What the DUF3606 domain asks of a minibinder

The target is a DUF3606 domain-containing protein from Sphingobacteriaceae, possibly one domain of a longer protein. The binder is an 86-residue helical minibinder. Every structure and outcome here is computed; nothing has been measured.

Target: MDNPNWKGNPDRDRISLDEDYEVRYWSHKWGISPEQLTEAEQKAGSNIVRKVHDALCELGYMKPQIGN
Starting binder: SKEFLIEIIEEAIRVIKDKEIRRELKRLLKEIKAFEFSSSDAFFLEITDEIAMKIRRAKENGDYAAYERRVNSLILIVSDWLRDQQ

Computed backbone of the complex, before any changes:
Amino acid sequence: MDNPNWKGNPDRDRISLDEDYEVRYWSHKWGISPEQLTEAEQKAGSNIVRKVHDALCELGYMKPQIGN
Amino acid sequence: SKEFLIEIIEEAIRVIKDKEIRRELKRLLKEIKAFEFSSSDAFFLEITDEIAMKIRRAKENGDYAAYERRVNSLILIVSDWLRDQQ
């Protein structure tokens, strides 16, 4: 286990909005626009996957789901 | 394509020295090789083709920071997508 901080964890993984393919993947997955994704990152003050998702729900761009 | 994704994962296993990253890449490789892709998966494969091309260009340019960043992006996106398939 040479890299203990790498395990693929949405509570710690970060979306790279500087890469067009990541913006396209997450926008498509969540059914939002790239602009809404950027707004959510700004509101969250974080690019952590879970925090950006939570911000999208708070902004009303996604509906909160039970267990999310 | 599935084939291009496999090629890039196999290349990353040979290039990356971090044992944990290599172990995860090997796990993803097995899952991807076994997965039967259909036309409904075209968007995912389009995304991974783009990442794969940029990984290859970073390696060709000796841009090790971009190489590692994009390999990490590939792992994140493929892992996330595979979780959605269960």
């Amino acid at each position: 286990m040479d890299n203990p901080n790498w395990k693929g964890n949405p509570d710690r993984d970060r979306i790279s909005l500087d890469e067009d393919y990541e913006v396209r993947y997450w926008s498509h997955k969540w059914g939002i626009s790239p602009e809404q994704l950027t707004e959510a990152e700004q509101k969250a003050g974080s690019n952590i996957v879970r925090k950006v998702h939570d911000a999208l729900c708070e902004l009303g761009y996604m509906k909160p789901q039970i267990g999310n | 394509s599935k084939e291009f994704l496999i090629e890039i994962i196999e290349e990353a296993i040979r290039v990356i020295k971090d044992k944990e990253i290599r172990r995860e890449l090997k796990r993803l490789l097995k899952e991807i090789k076994a997965f039967e892709f259909s036309s409904s998966d075209a968007f995912f494969l389009e995304i991974t083709d783009e990442i794969a091309m940029k990984i290859r260009r970073a390696k060709e340019n000796g841009d090790y920071a971009a190489y590692e960043r994009r390999v990490n992006s590939l792992i994140l996106i493929v892992s996330d997508w595979l979780r959605d398939q269960q």

In its modelled pose, the starting design lays helices 3 and 4 against the target's helix around Tyr21 to Lys29. Phe43 packs on the target's Tyr25 and His28, while Ile77 covers Glu22 and Tyr25. Lys54, Arg69 and Arg70 all form salt bridges with the target's Glu19. Helix 2 sits at the edge, with Lys19 against Asp2. Each trial changes the best design so far, called the parent.

Trial 1
Problem: Can helix 4 trade charge for grease? Leucine replaces Asp80, which bonds to the target's Tyr25 and Lys29 and packs on Trp26. On helix 2, arginine replaces Glu24 and serine replaces Arg27, neither in steady contact.
Solution: Predicted affinity falls, and the parent stays. Leu80 keeps only Trp26, and Arg24 merely grazes Lys7 and Gly8. Leucine cannot pair with Lys29, which probably contributes.

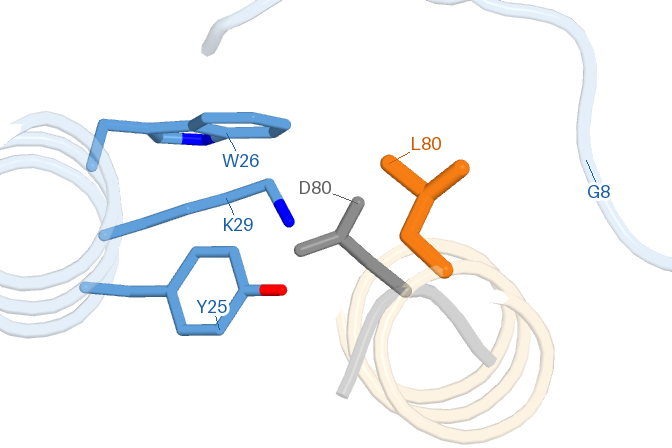
Leucine (orange) in place of Asp80 (gray), with the target's Gly8, Tyr25, Trp26 and Lys29 in blue. Each close-up shows one of several predicted models, with close polar atoms joined by dashes; the discussion ignores those that don't recur across predictions.

Trial 2
Problem: Does Glu50 on helix 3 earn its place? It bridges the target's Arg24 but sits near Asp20, a like charge. Serine replaces it, alongside serine for Glu7, which touches nothing, and aspartate for Glu20, which grazes Trp6.
Solution: Computed binding stays about level, so the parent is kept. Ser50 only brushes Tyr21 and Arg24. Losing the bridge and relieving the repulsion may roughly cancel.

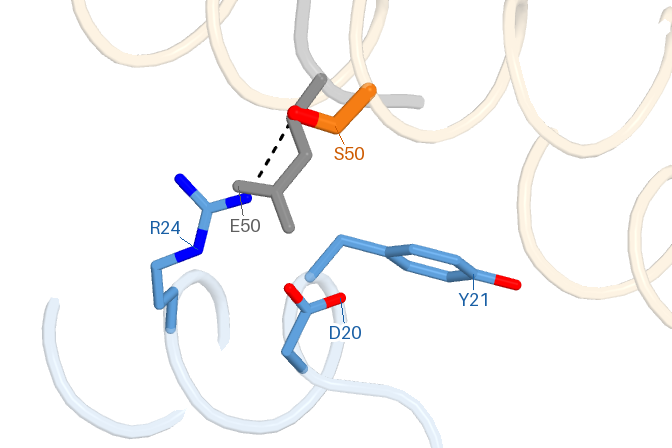
Serine in place of Glu50, with the target's Asp20, Tyr21 and Arg24.

Trial 3
Problem: Is one positive side chain as good as another beside the target's Glu19? Lysine replaces Arg70, which bridges it from helix 4, and glutamate replaces the loop's Asp18, which has no steady contact.
Solution: The variant performs about the same in silico, and the parent remains. Lys70 keeps the salt bridge, as its matching charge would suggest, although Lys54 loses its own.

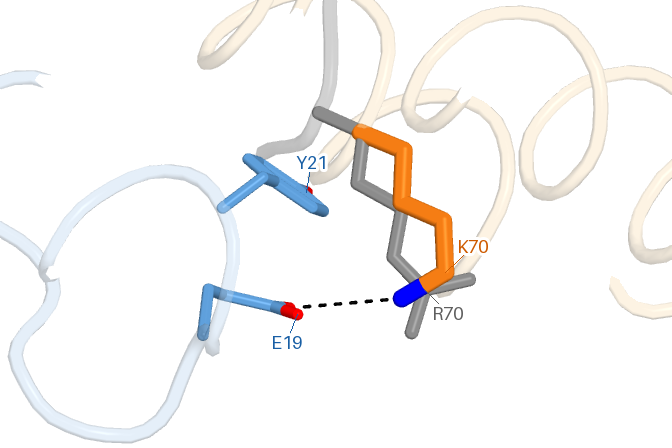
Lysine in place of Arg70, with the target's Glu19 and Tyr21.

Trial 4
Problem: How much change can the central contacts take? Leucine replaces Phe43, which packs on Tyr25 and His28; glycine replaces Lys54, which bridges Glu19 and packs on Tyr21; arginine replaces Ile77, which covers Glu22 and Tyr25.
Solution: This replacement set far underperforms the parent in silico, and the model no longer settles on a binding arrangement. The parent stands. Lost greasy and charged contacts are a likely cause, but the three changes cannot be separated.

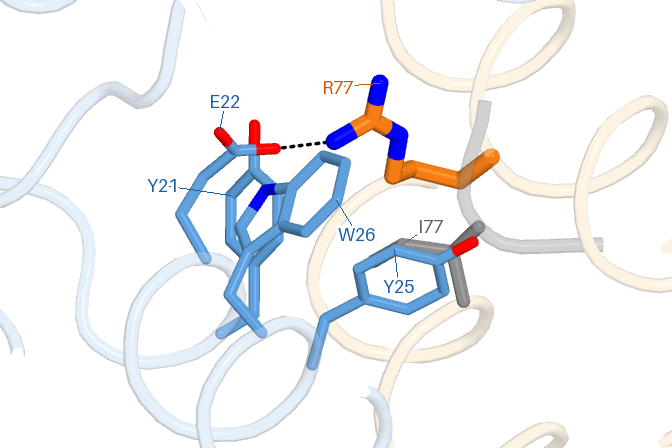
Arginine in place of Ile77, with the target's Tyr21, Glu22, Tyr25 and Trp26.

Trial 5
Problem: Can grease be moved between helices? Phenylalanine replaces Ile21 on helix 2, which has no steady contact, and leucine replaces Trp81 on helix 4, whose backbone hydrogen-bonds to the target's Tyr25.
Solution: Predicted affinity is lower, and the parent is retained. Phe21 gains Trp6, and the binder's Glu24 bridges the target's Arg12, but Leu81 scarcely meets Tyr25. The lost hydrogen bond may matter; the contacts do not settle it.

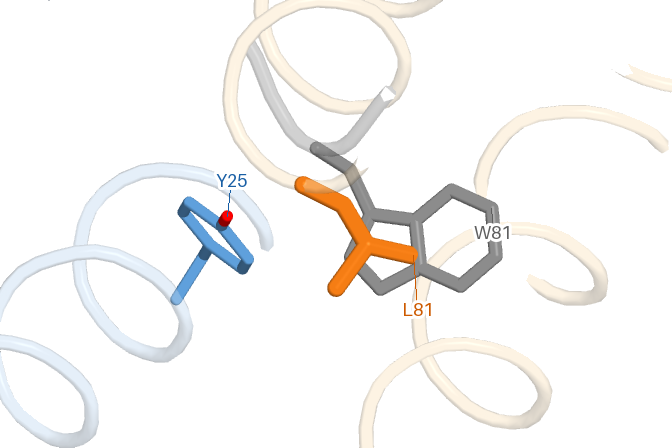
Leucine in place of Trp81, with the target's Tyr25.

Trial 6
Problem: Does Lys54 need its positive charge? Glutamate replaces it, giving up a partner for the target's Glu19, while histidine replaces Lys17, a loop residue without steady contact.
Solution: There is little change in computed binding, and the parent carries on. Glu54 still packs on Tyr21. Arg69 and Arg70 still bridge Glu19, which may be why the reversed charge is tolerated.

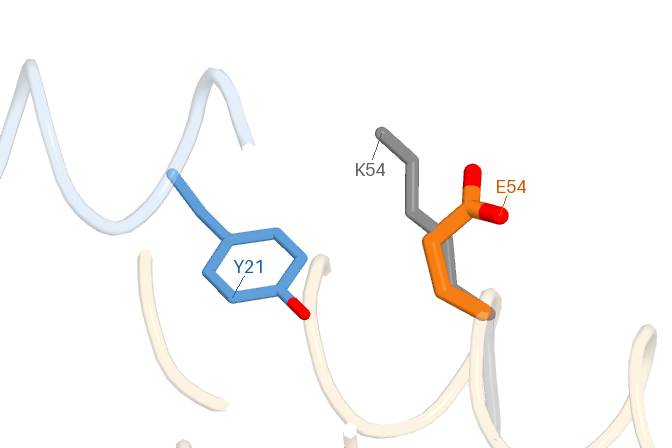
Glutamate in place of Lys54, the old binder laid onto the new pose, with the target's Tyr21.

Trial 7
Problem: What happens at the rim? Valine replaces Lys17, which has no steady contact, and aspartate replaces Glu46 on helix 3, which only skims the target's Arg24.
Solution: Predicted affinity holds roughly steady, leaving the parent in place. Neither new residue makes steady contact. Aspartate is shorter than glutamate, which may explain the lost touch, but there was little to lose.

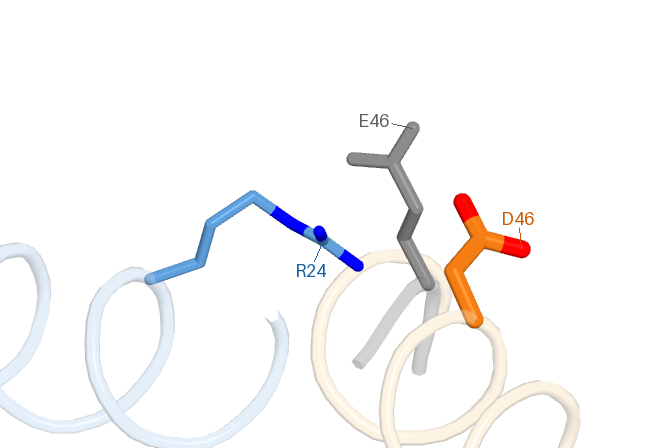
Aspartate in place of Glu46, with the target's Arg24.

Trial 8
Problem: Is there room for more bulk on helix 4? Phenylalanine replaces Leu76, which packs on the target's Asp13 and Trp26, and isoleucine replaces Glu20, which grazes Trp6.
Solution: The result is a near tie, so the parent is unchanged. Phe76 adds Val49 to its contacts, but the pose shifts and Ser73 loses Glu22. The larger ring seems to gain in one spot what is given up in another.

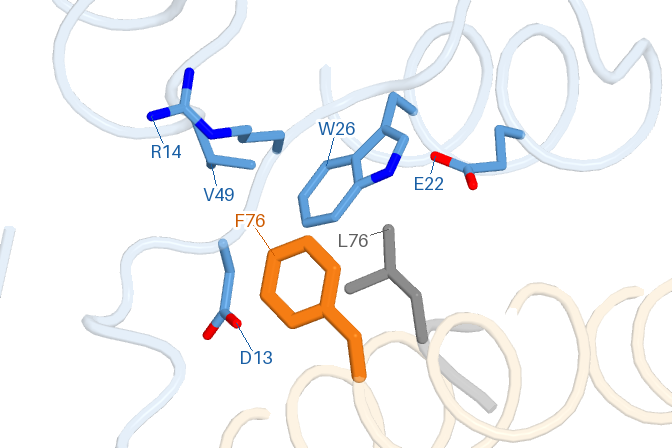
Phenylalanine in place of Leu76, with the target's Asp13, Arg14, Glu22, Trp26 and Val49.

Trial 9
Problem: What if position 76 shrinks instead? Valine replaces Leu76, which packs on Asp13 and Trp26, and arginine again replaces Glu24, which has no steady contact.
Solution: Predicted affinity rises sharply, and this design becomes the parent. Arg24 now bridges the target's Asp13 and packs on Trp6. Val76 keeps Asp13 but drops Trp26; Glu31 and Ser79 gain contacts at Trp6. Opposite charges at Arg24 and Asp13 probably help, though the two replacements arrive together.

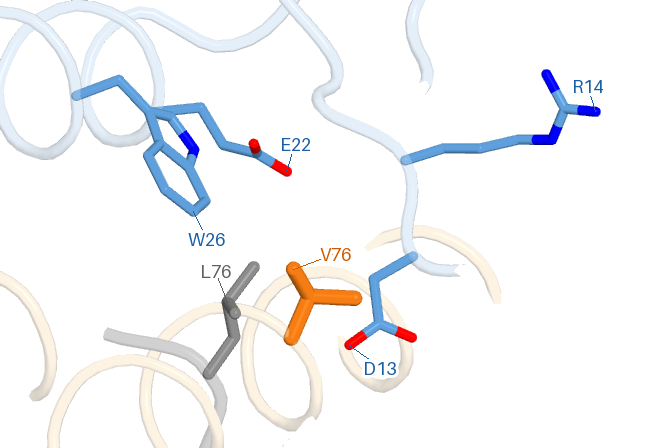
Valine in place of Leu76, with the target's Asp13, Arg14, Glu22 and Trp26.

Trial 10
Problem: Does the new parent want its leucine back? Leucine replaces Val76, which packs on Asp13, and isoleucine replaces Val15 on helix 1, which has no steady contact.
Solution: Computed binding goes down, and the parent holds. Leu76 recovers Trp26 as well as Asp13, so the listed contacts do not explain the drop.

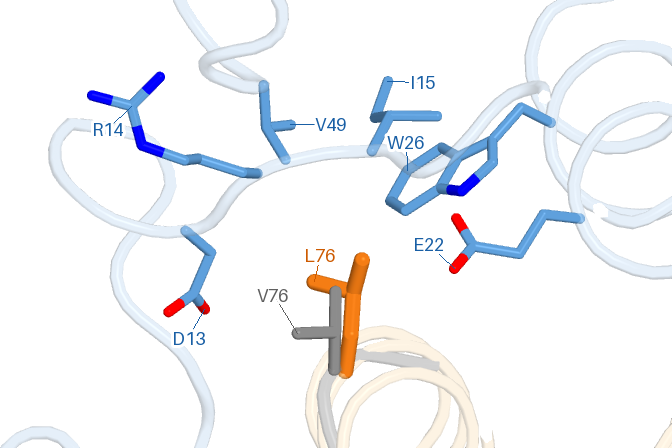
Leucine in place of Val76, with the target's Asp13, Arg14, Ile15, Glu22, Trp26 and Val49.

Trial 11
Problem: Does leucine at position 80 fare differently in this parent? It replaces Asp80, which still bonds to Tyr25 and Lys29. Serine replaces Glu50, which bridges the target's Arg24, and glutamine replaces Glu31, which packs on Trp6.
Solution: The variant outperforms the parent in silico and takes over. Leu80 now packs on Gly8, Asn9, Pro10, Trp26 and Val49, a largely nonpolar setting that plausibly suits it. The binder's Arg24 also hydrogen-bonds to the backbone of Trp6. Credit remains shared.

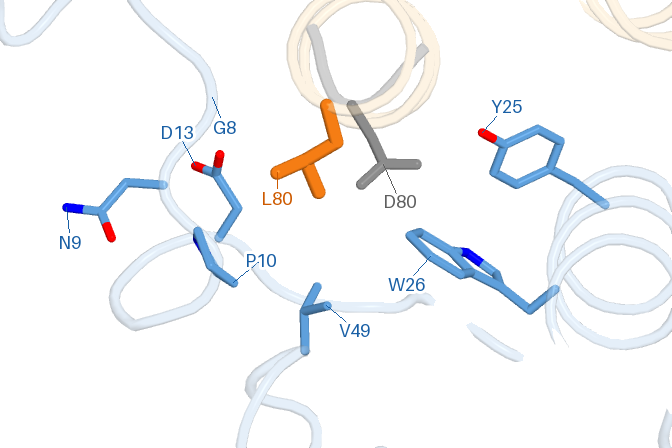
Leucine in place of Asp80, with the target's Gly8, Asn9, Pro10, Asp13, Tyr25, Trp26 and Val49.

Trial 12
Problem: Can arginine stand in for Phe43, which packs on Tyr25 and His28? Arginine also replaces Glu20, which hydrogen-bonds to Asn5, and tryptophan replaces Arg70, which bridges Glu19.
Solution: Predicted affinity drops steeply, with no dependable placement, and the parent stays. Charge replacing an aromatic ring, and an aromatic replacing a charge, both look unfavorable, but the trial cannot divide the blame.

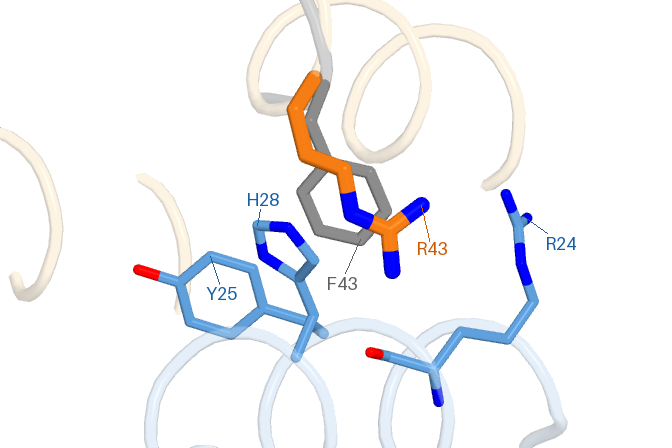
Arginine in place of Phe43, laid onto the earlier design's pose, with the target's Arg24, Tyr25 and His28.

Trial 13
Problem: What does helix 2 lose if its charge flips back? Glutamate replaces Arg24, which bridges Asp13 and holds Trp6. Arginine replaces Gln31, which skims Trp6, and leucine replaces Val76, which packs on Asp13.
Solution: Computed binding is far lower, and the parent survives. Glu24 and Arg31 find no steady partner, while Leu76 keeps Asp13. The pose shifts, and Arg27 leaves Trp6. Glutamate cannot form a salt bridge with Asp13, a likely part of the loss.

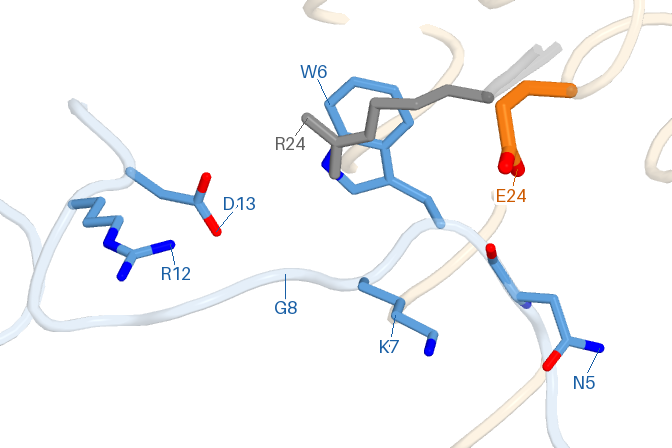
Glutamate in place of Arg24, with the target's Asn5, Trp6, Lys7, Gly8, Arg12 and Asp13.

Trial 14
Problem: Will helix 4 accept histidine for Val76, which packs on Asp13, together with methionine for Arg70, which bridges Glu19?
Solution: The pair badly underperforms in silico, and its pose is unreliable, so the parent remains. Methionine has no charge to offer Glu19, and histidine is more polar than valine; either could contribute.

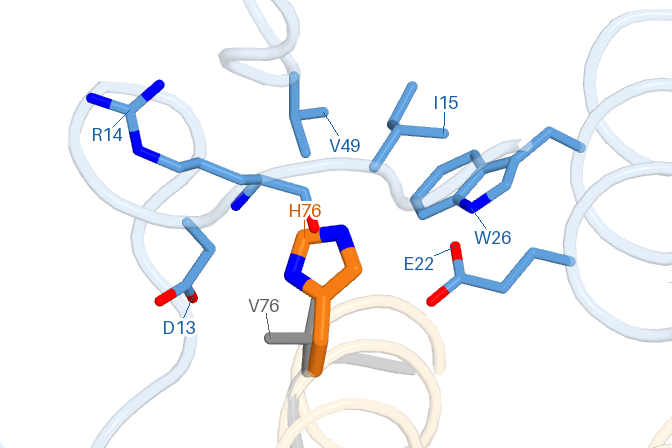
Histidine in place of Val76, laid onto the earlier design's pose, with the target's Asp13, Arg14, Ile15, Glu22, Trp26 and Val49.

Trial 15
Problem: Can polar groups do the work of Phe43, which packs on Tyr25 and His28? Glutamine replaces it. Asparagine replaces Lys54, which bridges Glu19 and Asp20, and histidine replaces Gln31, which skims Trp6.
Solution: Predicted affinity is much lower, and the parent is kept. Gln43 hydrogen-bonds to His28 but loses Tyr25, Asn54 only brushes Tyr21, and His31 packs on Trp6. Weaker nonpolar packing at 43 and missing charge at 54 are both plausible causes.

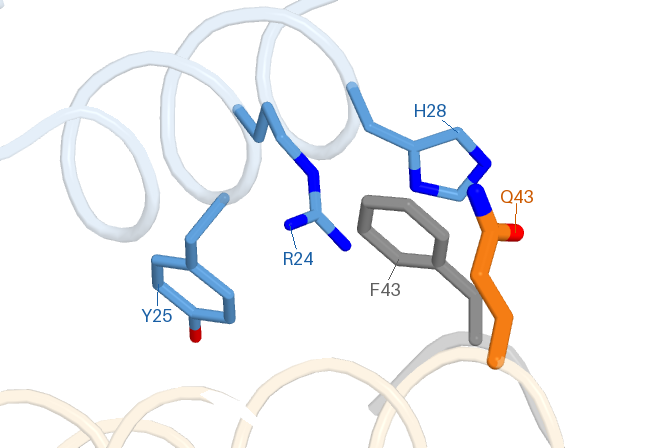
Glutamine in place of Phe43, with the target's Arg24, Tyr25 and His28.

Trial 16
Problem: Are the flanking contacts flexible? Tyrosine replaces Arg69, which bridges Glu19; arginine replaces Ile47, which packs on the target's Arg24 and Tyr25; histidine replaces Glu20, which hydrogen-bonds to Asn5.
Solution: Computed binding falls a long way, no pose can be trusted, and the parent continues. Arg47 would bring positive charge toward the target's Arg24, while Tyr69 removes a charge that suits Glu19. Their shares are unknown.

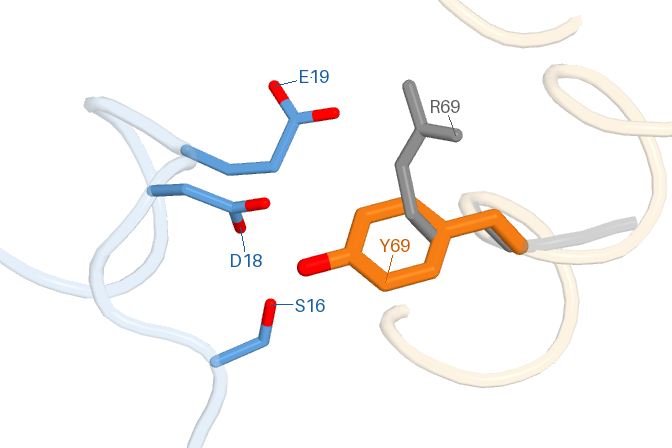
Tyrosine in place of Arg69, laid onto the earlier design's pose, with the target's Ser16, Asp18 and Glu19.

Trial 17
Problem: Would a different ring serve at position 43? Tyrosine replaces Phe43, which packs on Tyr25 and His28. Tryptophan replaces Arg83, which packs on Pro10 near the like-charged Arg50.
Solution: Predicted affinity is far below the parent's, so the parent stands. Tyr43 keeps His28 and hydrogen-bonds to the backbone of the target's Arg24, but loses Tyr25. Trp83 packs on Pro10 and Ile66, while Leu80 loses Val49. These mixed contacts do not explain so large a fall.

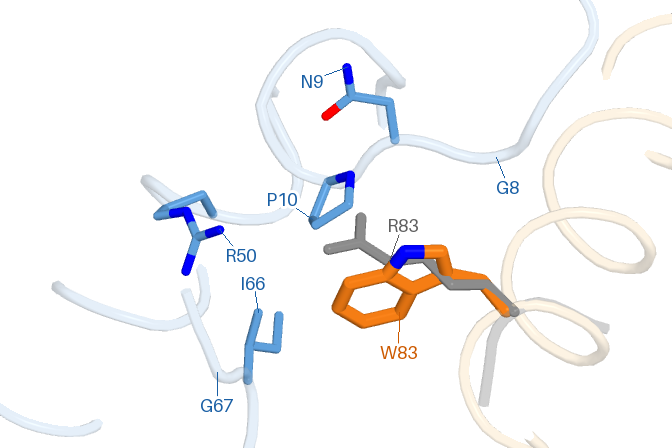
Tryptophan in place of Arg83, with the target's Gly8, Asn9, Pro10, Arg50, Ile66 and Gly67.

Trial 18
Problem: Can helices 2 and 3 carry more grease? Phenylalanine replaces Arg27, which packs on Trp6; tyrosine replaces Ile47, which packs on Arg24 and Tyr25; valine replaces Ser50, which grazes Tyr21 and Arg24.
Solution: Predicted affinity barely moves, and the parent is not replaced. Phe27 reaches Asp2, Trp6 and Lys7, and Tyr47 packs on Tyr21 and Tyr25, but Val50 has no steady contact and Phe43 loses Tyr25. Gains and losses may offset each other.

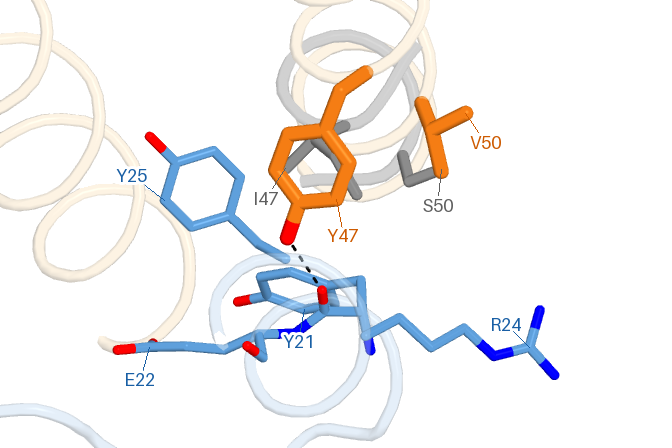
Tyrosine in place of Ile47 and valine in place of Ser50, with the target's Tyr21, Glu22, Arg24 and Tyr25.

The best design overall is therefore the parent set in trial 11. It differs from the start by arginine at 24, glutamine at 31, serine at 50, valine at 76 and leucine at 80, and its predicted affinity is far higher.

Final binder: SKEFLIEIIEEAIRVIKDKEIRRRLKRLLKQIKAFEFSSSDAFFLEITDSIAMKIRRAKENGDYAAYERRVNSLIVIVSLWLRDQQ

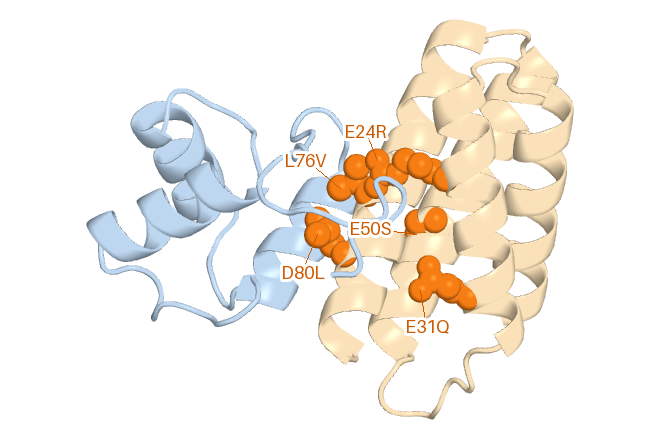
The whole final complex, target pale blue and binder pale orange, with the side chains that differ from the start as orange spheres.

What does this target want from a binder? The predictions favor a nonpolar core flanked by well-placed charge. At 43, keep phenylalanine against Tyr25 and His28: leucine, arginine, glutamine and tyrosine all appear in losing sets, though never alone. Position 47 accepts isoleucine or tyrosine, while arginine appears only in a failed set. Isoleucine at 77 is the safer choice over arginine.

Near Glu19, positions 69 and 70 favor positive charge; lysine serves at 70, whereas uncharged replacements at either site accompany large losses. Position 54 is less strict, since glutamate is tolerated there. At 24, arginine suits Asp13 and Trp6, but trial 1 shows that it does not guarantee a gain. At 76, the predictions lean toward valine over leucine and give no support to histidine. Leucine at 80 depends on context: it appears in a losing set at first, then in a winning one once the surrounding design has changed.

Avoid stripping charge near Glu19 or placing polar groups in the core around Tyr25. Positions with little contact, such as 7, 17 and 18, matter little in these predictions. Because most replacements come in groups, these are leanings to test singly, not settled rules.